Researcher: A methionine on a loop between two strands stands out at this site on an archaeal TfoX N-terminal domain-containing protein. The binder is an antibody Fv.

The target sequence is: MPSGANSLEKVRSVLPEITARKMMGEYLLYMDGILFGGIYDDRLLLKITKASSTMLKEYDSALPYDGGGEMILFSEPYDEELLKKVVMAMVPELRK

The starting design is: VH: EVQLVESGGGVVQPGRSLRLSCAASGFTFSDYVMHWVRQAPGKGLEWVAVIWYDGSRKYYADSVKGRFTISRDNSKSTLYLQMNNLRAEDTAVYYCARNIGDRGRFPLGLAGVFEYWGQGTLVTVSS VL: QSVLTQPPSVSAAPGQKVTISCSGSSSNNEVYIFSWYQQLPGTAPKLLIYDDDDRASGIPDRFSGSKSGTSATLGITGLQTGDEADYYCGTDDSDDDVAVFGGGTKLTVL

How do they meet?

Modeller: That residue is target Met24. I label antibody residues HC or LC, for heavy or light chain, and number each chain sequentially; unlabelled residues are the target's. HC loops cover Met23, Met24 and Tyr65, while LC aspartates pair with Arg21 and Lys96. All structures and binding effects here are computed, and none has been tested by experiment.

Researcher: The first round puts alanine in place of HC Tyr59, glycine in place of LC Asp51 and glutamate in place of LC Asp53. What happens?

Modeller: The tyrosine rests on Met24 and hydrogen-bonds to the backbone of Met24 and Gly25; both aspartates form salt bridges with Lys96. Predicted affinity falls sharply. No reliable pose emerges, and the mutations' effects cannot be separated.

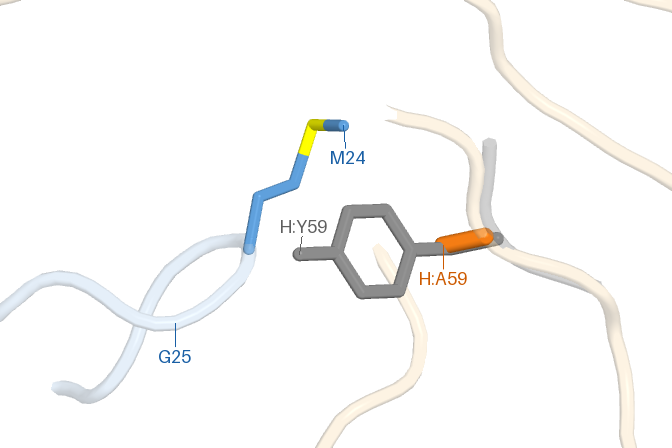
Alanine in place of HC Tyr59 near Met24 and Gly25, with the old side chain gray, the new orange and target residues blue. Each close-up shows one of several predicted models, with close polar atoms joined by dashes; some don't hold up in repeat predictions, and the text doesn't count them.

Researcher: What about isoleucine in place of HC Tyr53, with glycine in place of LC Asp51?

Modeller: This tyrosine lies against Tyr65 and bonds to the Asp66 backbone, while the aspartate holds Lys96. Computed binding goes far down, with no dependable pose. Weakening two separate attachments at once may be responsible.

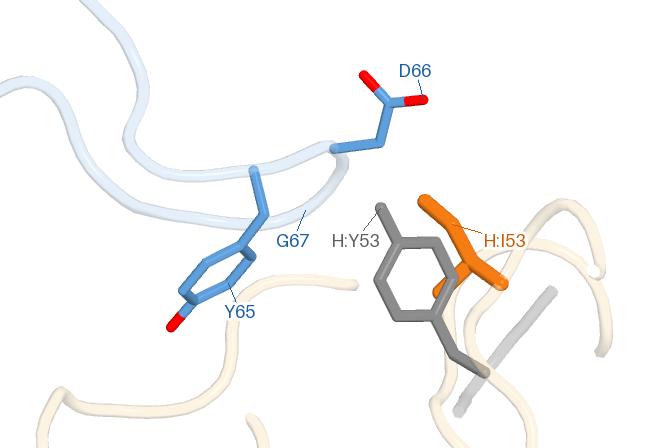
Isoleucine in place of HC Tyr53, near target Tyr65, Asp66 and Gly67.

Researcher: And isoleucine in place of HC Tyr59, alone?

Modeller: Replacing that ring over Met24 makes predicted binding much weaker and leaves the pose uncertain. A branched hydrophobic group apparently cannot stand in for tyrosine's flat face and hydroxyl.

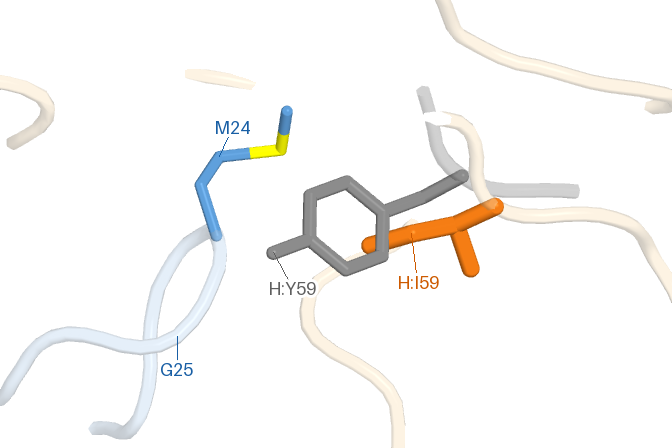
Isoleucine in place of HC Tyr59, beside target Met24 and Gly25.

Researcher: Next come isoleucine in place of HC Trp52, phenylalanine in place of HC Tyr59 and threonine in place of LC Asn29.

Modeller: The tryptophan spans Met24 and Tyr65, the tyrosine holds the Met24 loop, and the asparagine grazes Thr19. The variant is inferior by the score. Phenylalanine still meets Met24 but lacks the hydrogen bonds, isoleucine hardly reaches Met24, and threonine has no lasting contact. Lost packing and lost bonds could both contribute.

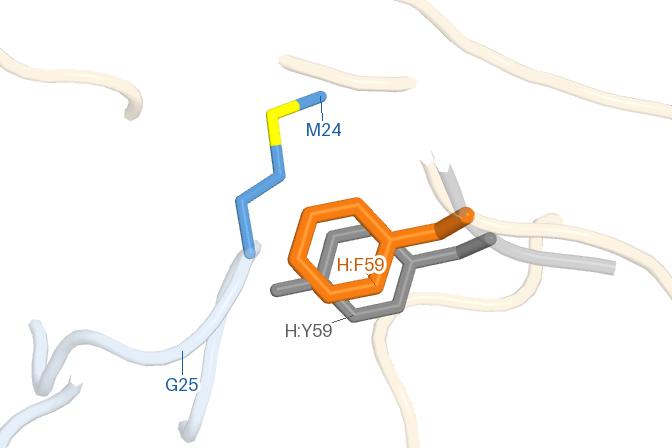
Phenylalanine in place of HC Tyr59, beside target Met24 and Gly25.

Researcher: How about tryptophan in place of HC Tyr59 and glutamate in place of LC Asp54?

Modeller: The originals engage the Met24 loop and Lys96, respectively. Predicted affinity falls. Glutamate keeps the salt bridge, and tryptophan covers Met24 and Gly25 without bonding to their backbone. A larger ring may not compensate for the missing hydroxyl, though glutamate could also carry a cost.

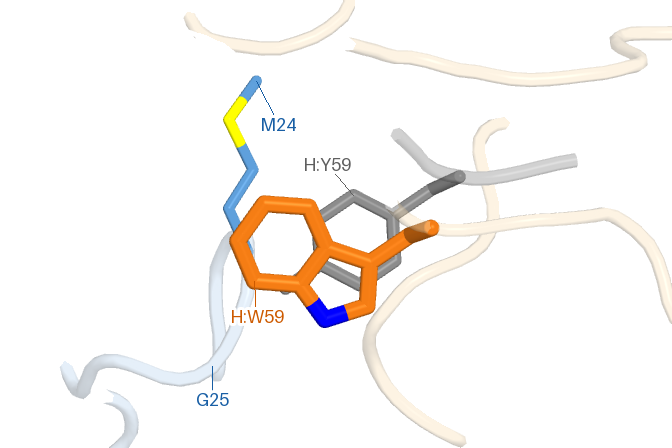
Tryptophan in place of HC Tyr59, beside target Met24 and Gly25.

Researcher: What comes of glycine in place of both HC Tyr53 and LC Val31?

Modeller: The tyrosine touches Tyr65 and Asp66; the valine, in CDR-L1, sits against Thr19, Arg21 and Tyr30. The pair is predicted to impair binding severely. There is no trustworthy pose, but glycine plausibly removes packing and loosens both loops.

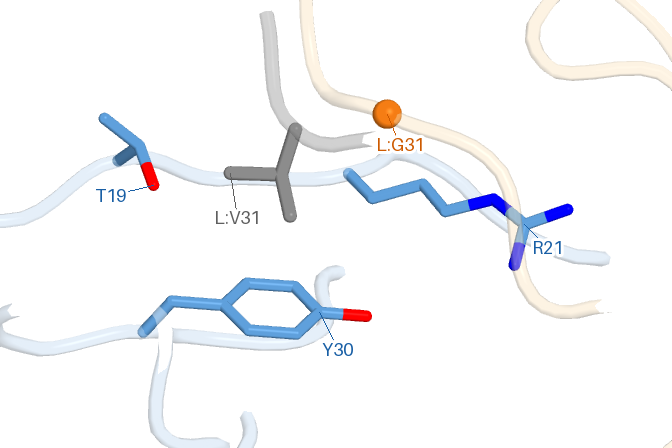
Glycine in place of LC Val31, near target Thr19, Arg21 and Tyr30.

Researcher: And glutamate in place of HC Arg103, with tyrosine in place of LC Asp53?

Modeller: The arginine, in CDR-H3, leans on Gly67 and bonds through its backbone to Tyr65. The aspartate pairs with Lys96. Computed binding goes down steeply, and the pose is unresolved. Either the reversed charge or the removed one might be the cause.

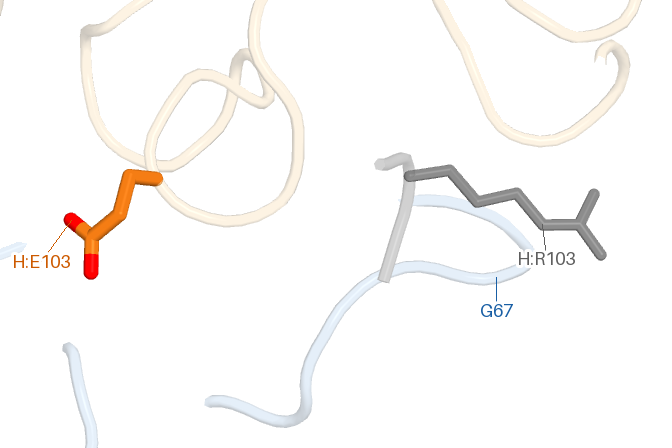
Glutamate in place of HC Arg103 near target Gly67, with the variant laid onto the earlier pose.

Researcher: What does methionine in place of HC Tyr59 do?

Modeller: Without the tyrosine on Met24 and Gly25, the design is far inferior by the score and has no convincing pose. Among the variants at this position, only aromatic ones retain a pose, suggesting that the ring matters.

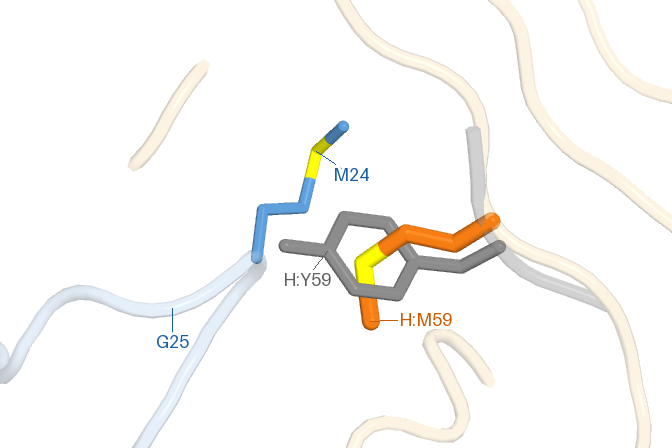
Methionine in place of HC Tyr59, beside target Met24 and Gly25.

Researcher: And glutamate in place of LC Asp93?

Modeller: This CDR-L3 aspartate only brushes Lys22 and Met23. Predicted binding is weaker, so the starting design remains the running best. Glutamate skims Met23, while HC Gly104 loses its backbone bond to Gly69 and HC Leu108 its packing against Met23. The cost may therefore be indirect.

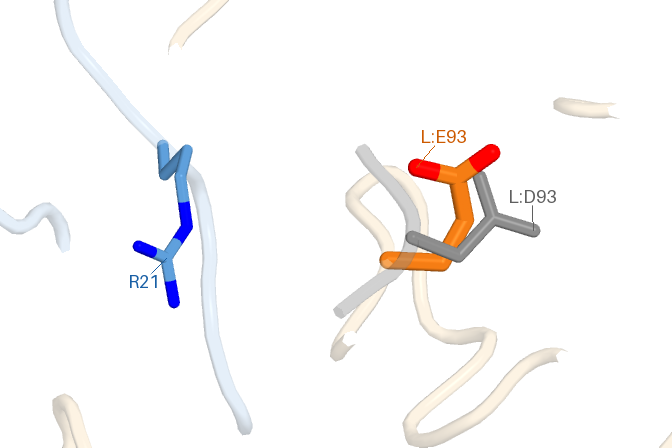
Glutamate in place of LC Asp93, near target Arg21.

Researcher: What about glutamate in place of HC Gly109?

Modeller: That CDR-H3 glycine scarcely reaches Leu28 and Leu35. Predicted affinity rises, making this the running best. Glutamate lies against Leu35, and its backbone bonds to Arg21. LC Glu30 also gains contacts with Arg12, Thr19 and Ala20, although HC contacts with Gly67 and Gly69 lapse and LC Val31 leaves Thr19. The side chain probably fills space that glycine leaves empty.

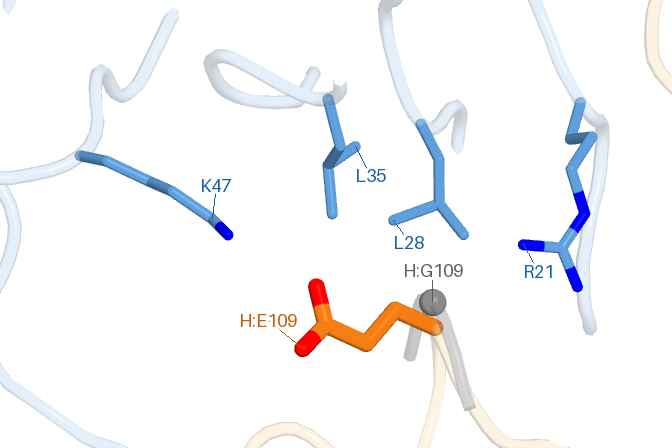
Glutamate in place of HC Gly109, among target Arg21, Leu28, Leu35 and Lys47.

Researcher: On that background, how do methionine in place of HC Tyr53 and isoleucine in place of LC Val31 fare?

Modeller: The tyrosine still touches Tyr65 and Asp66, and the valine Arg21 and Tyr30. Computed binding goes up, and both mutations are kept. Isoleucine adds Thr19 to valine's contacts, methionine only grazes Asp66, and HC Phe106 and HC Leu108 gain contacts around Tyr65. Isoleucine's extra carbon may help, as may the closer CDR-H3 fit, but neither mutation is isolated.

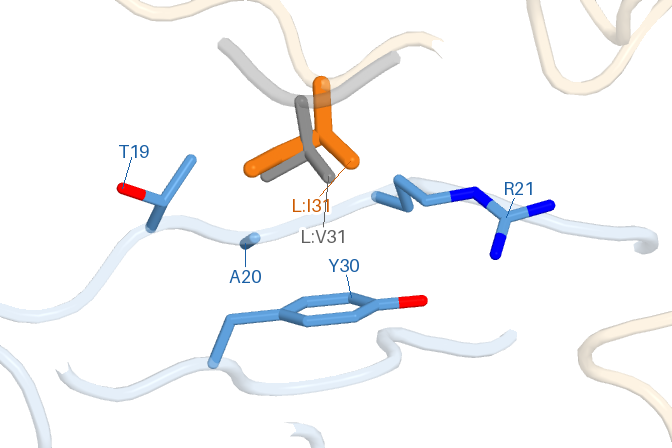
Isoleucine in place of LC Val31, near target Thr19, Ala20, Arg21 and Tyr30.

Researcher: Next are asparagine in place of HC Asp54, serine in place of HC Asn99 and lysine in place of HC Arg105.

Modeller: The first two have no stable target contact, and the arginine skims Gly67, Gly68 and Gly69. The set is predicted to improve binding and joins the running best. Lysine settles against Gly68 and Gly69, while asparagine and serine make no lasting contact. HC Asp31, HC Val33 and HC Met53 now meet Gly67, Met24 and Tyr65, respectively. The loops seem to seat better, though no single mutation can be credited.

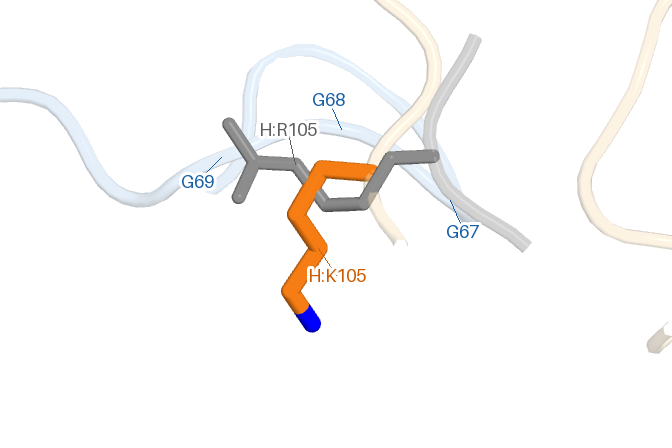
Lysine in place of HC Arg105, beside target Gly67, Gly68 and Gly69.

Researcher: What about glycine in place of HC Arg57, glutamine in place of HC Glu109 and tyrosine in place of LC Asp54?

Modeller: The arginine pairs with Glu26, touches Pro2 and bonds to the Met1 and Met24 backbones. The glutamate meets Arg21, Leu28 and Leu35, and the aspartate pairs with Lys96. Predicted binding is much weaker. The antibody shifts, glycine and tyrosine make no steady contact, and glutamine keeps only Leu35. The lost salt bridges are a likely contributor.

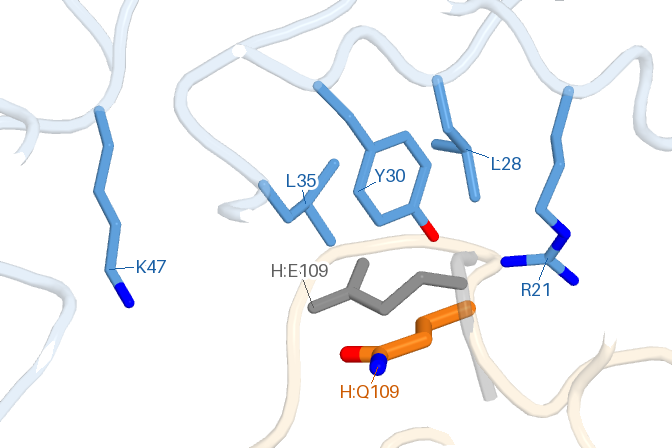
Glutamine in place of HC Glu109, among target Arg21, Leu28, Tyr30, Leu35 and Lys47.

Researcher: And valine in place of HC Trp52, with tyrosine in place of LC Asp95?

Modeller: The tryptophan spans Met24 and Tyr65. In the running best, the aspartate pairs with Lys22 and bonds to the backbone of Met24 and Gly25. Predicted affinity falls a long way. In an altered pose, valine just brushes Met24 and tyrosine Lys22. Both mutations probably loosen the hold around Met24.

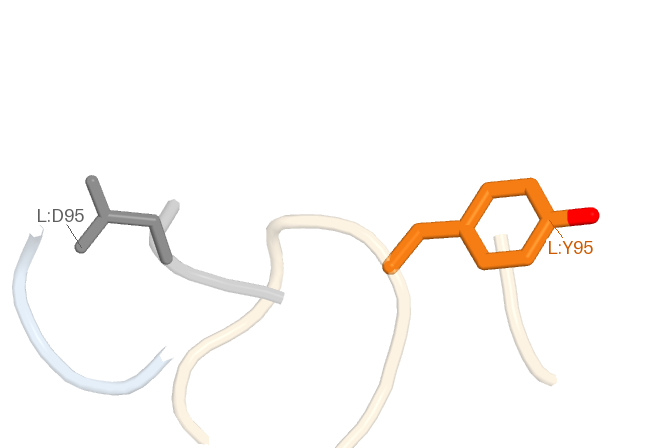
Tyrosine in place of LC Asp95, with the old binder laid onto the new pose and no target residue close enough to draw.

Researcher: How about arginine in place of HC Lys105, leucine in place of HC Glu109 and tryptophan in place of LC Asp92?

Modeller: The lysine covers Gly68 and Gly69, the glutamate meets Arg21, Leu28 and Leu35, and the aspartate touches Met23 and pairs with Arg21. Computed binding goes down. The pose moves and arginine loses contact. Leucine retains Leu28 and Leu35, while tryptophan reaches Met23, Met24 and the Lys22 backbone. Neither holds Arg21, a loss that may outweigh the new packing.

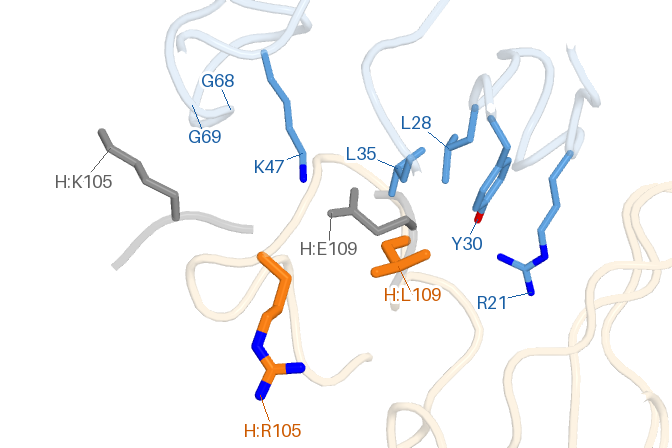
Leucine in place of HC Glu109 and arginine in place of HC Lys105, with target residues including Arg21, Leu28, Leu35, Gly68 and Gly69.

Researcher: What does valine in place of LC Asn29 do?

Modeller: The asparagine lightly touches Thr19. The variant is inferior by the score. Valine finds no stable partner and the antibody shifts: HC Phe106 gains Leu28 and Leu35, while HC Asp31 and HC Lys105 lose their packing on the target's glycine loop. The small local contact does not explain this result.

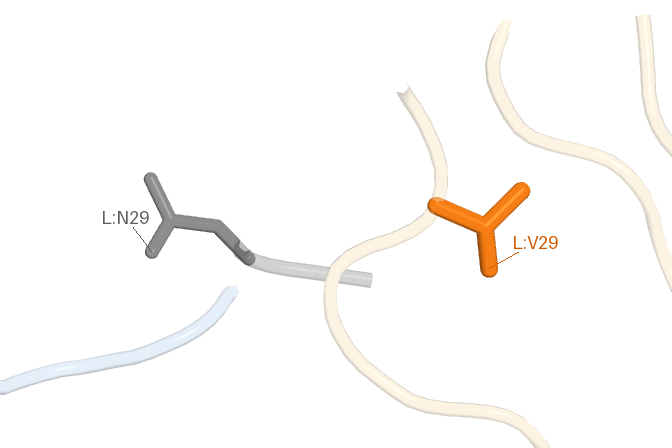
Valine in place of LC Asn29, with the old binder laid onto the new pose and no target residue close enough to draw.

Researcher: Which design is best overall?

Modeller: The one from round twelve, with HC Met53, Asn54, Ser99, Lys105 and Glu109, plus LC Ile31. Its predicted binding is far stronger than the starting design's, and its interface is modelled with confidence.

Its sequence is: VH: EVQLVESGGGVVQPGRSLRLSCAASGFTFSDYVMHWVRQAPGKGLEWVAVIWMNGSRKYYADSVKGRFTISRDNSKSTLYLQMNNLRAEDTAVYYCARSIGDRGKFPLELAGVFEYWGQGTLVTVSS VL: QSVLTQPPSVSAAPGQKVTISCSGSSSNNEIYIFSWYQQLPGTAPKLLIYDDDDRASGIPDRFSGSKSGTSATLGITGLQTGDEADYYCGTDDSDDDVAVFGGGTKLTVL

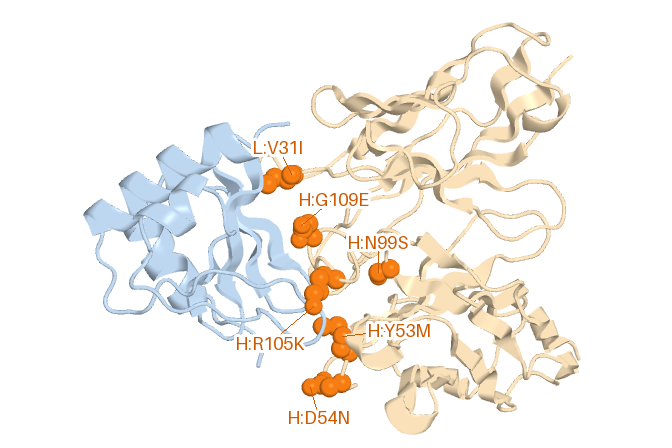
The whole final complex, with the target pale blue, the binder pale orange and side chains that differ from the start as orange spheres.

Researcher: What does this target want from a binder?

Modeller: The predictions favor aromatic rings against Met24, from HC Trp52 and HC Tyr59, with hydrophobic HC Phe106 and HC Leu108 on Tyr65 and the leucine also covering Met23. Around that core they favor complementary charges: HC Arg57 for Glu26, LC Asp92 for Arg21, LC Asp95 for Lys22, and LC aspartates 51, 53 and 54 for Lys96.

They also favor glutamate over glycine at HC 109, reaching Leu28 and Leu35. Isoleucine at LC 31 against Thr19 and Tyr30, and lysine at HC 105 along the glycine loop, appear suitable too, though that evidence, like the evidence for the charges, comes from contacts and combined mutations.

The predictions argue most directly against nonaromatic residues at HC 59. They also discourage shrinking HC Trp52, putting glycine at contact positions and giving up salt bridges. Even peripheral positions need care, since glutamate at LC 93 and valine at LC 29 each lower predicted affinity.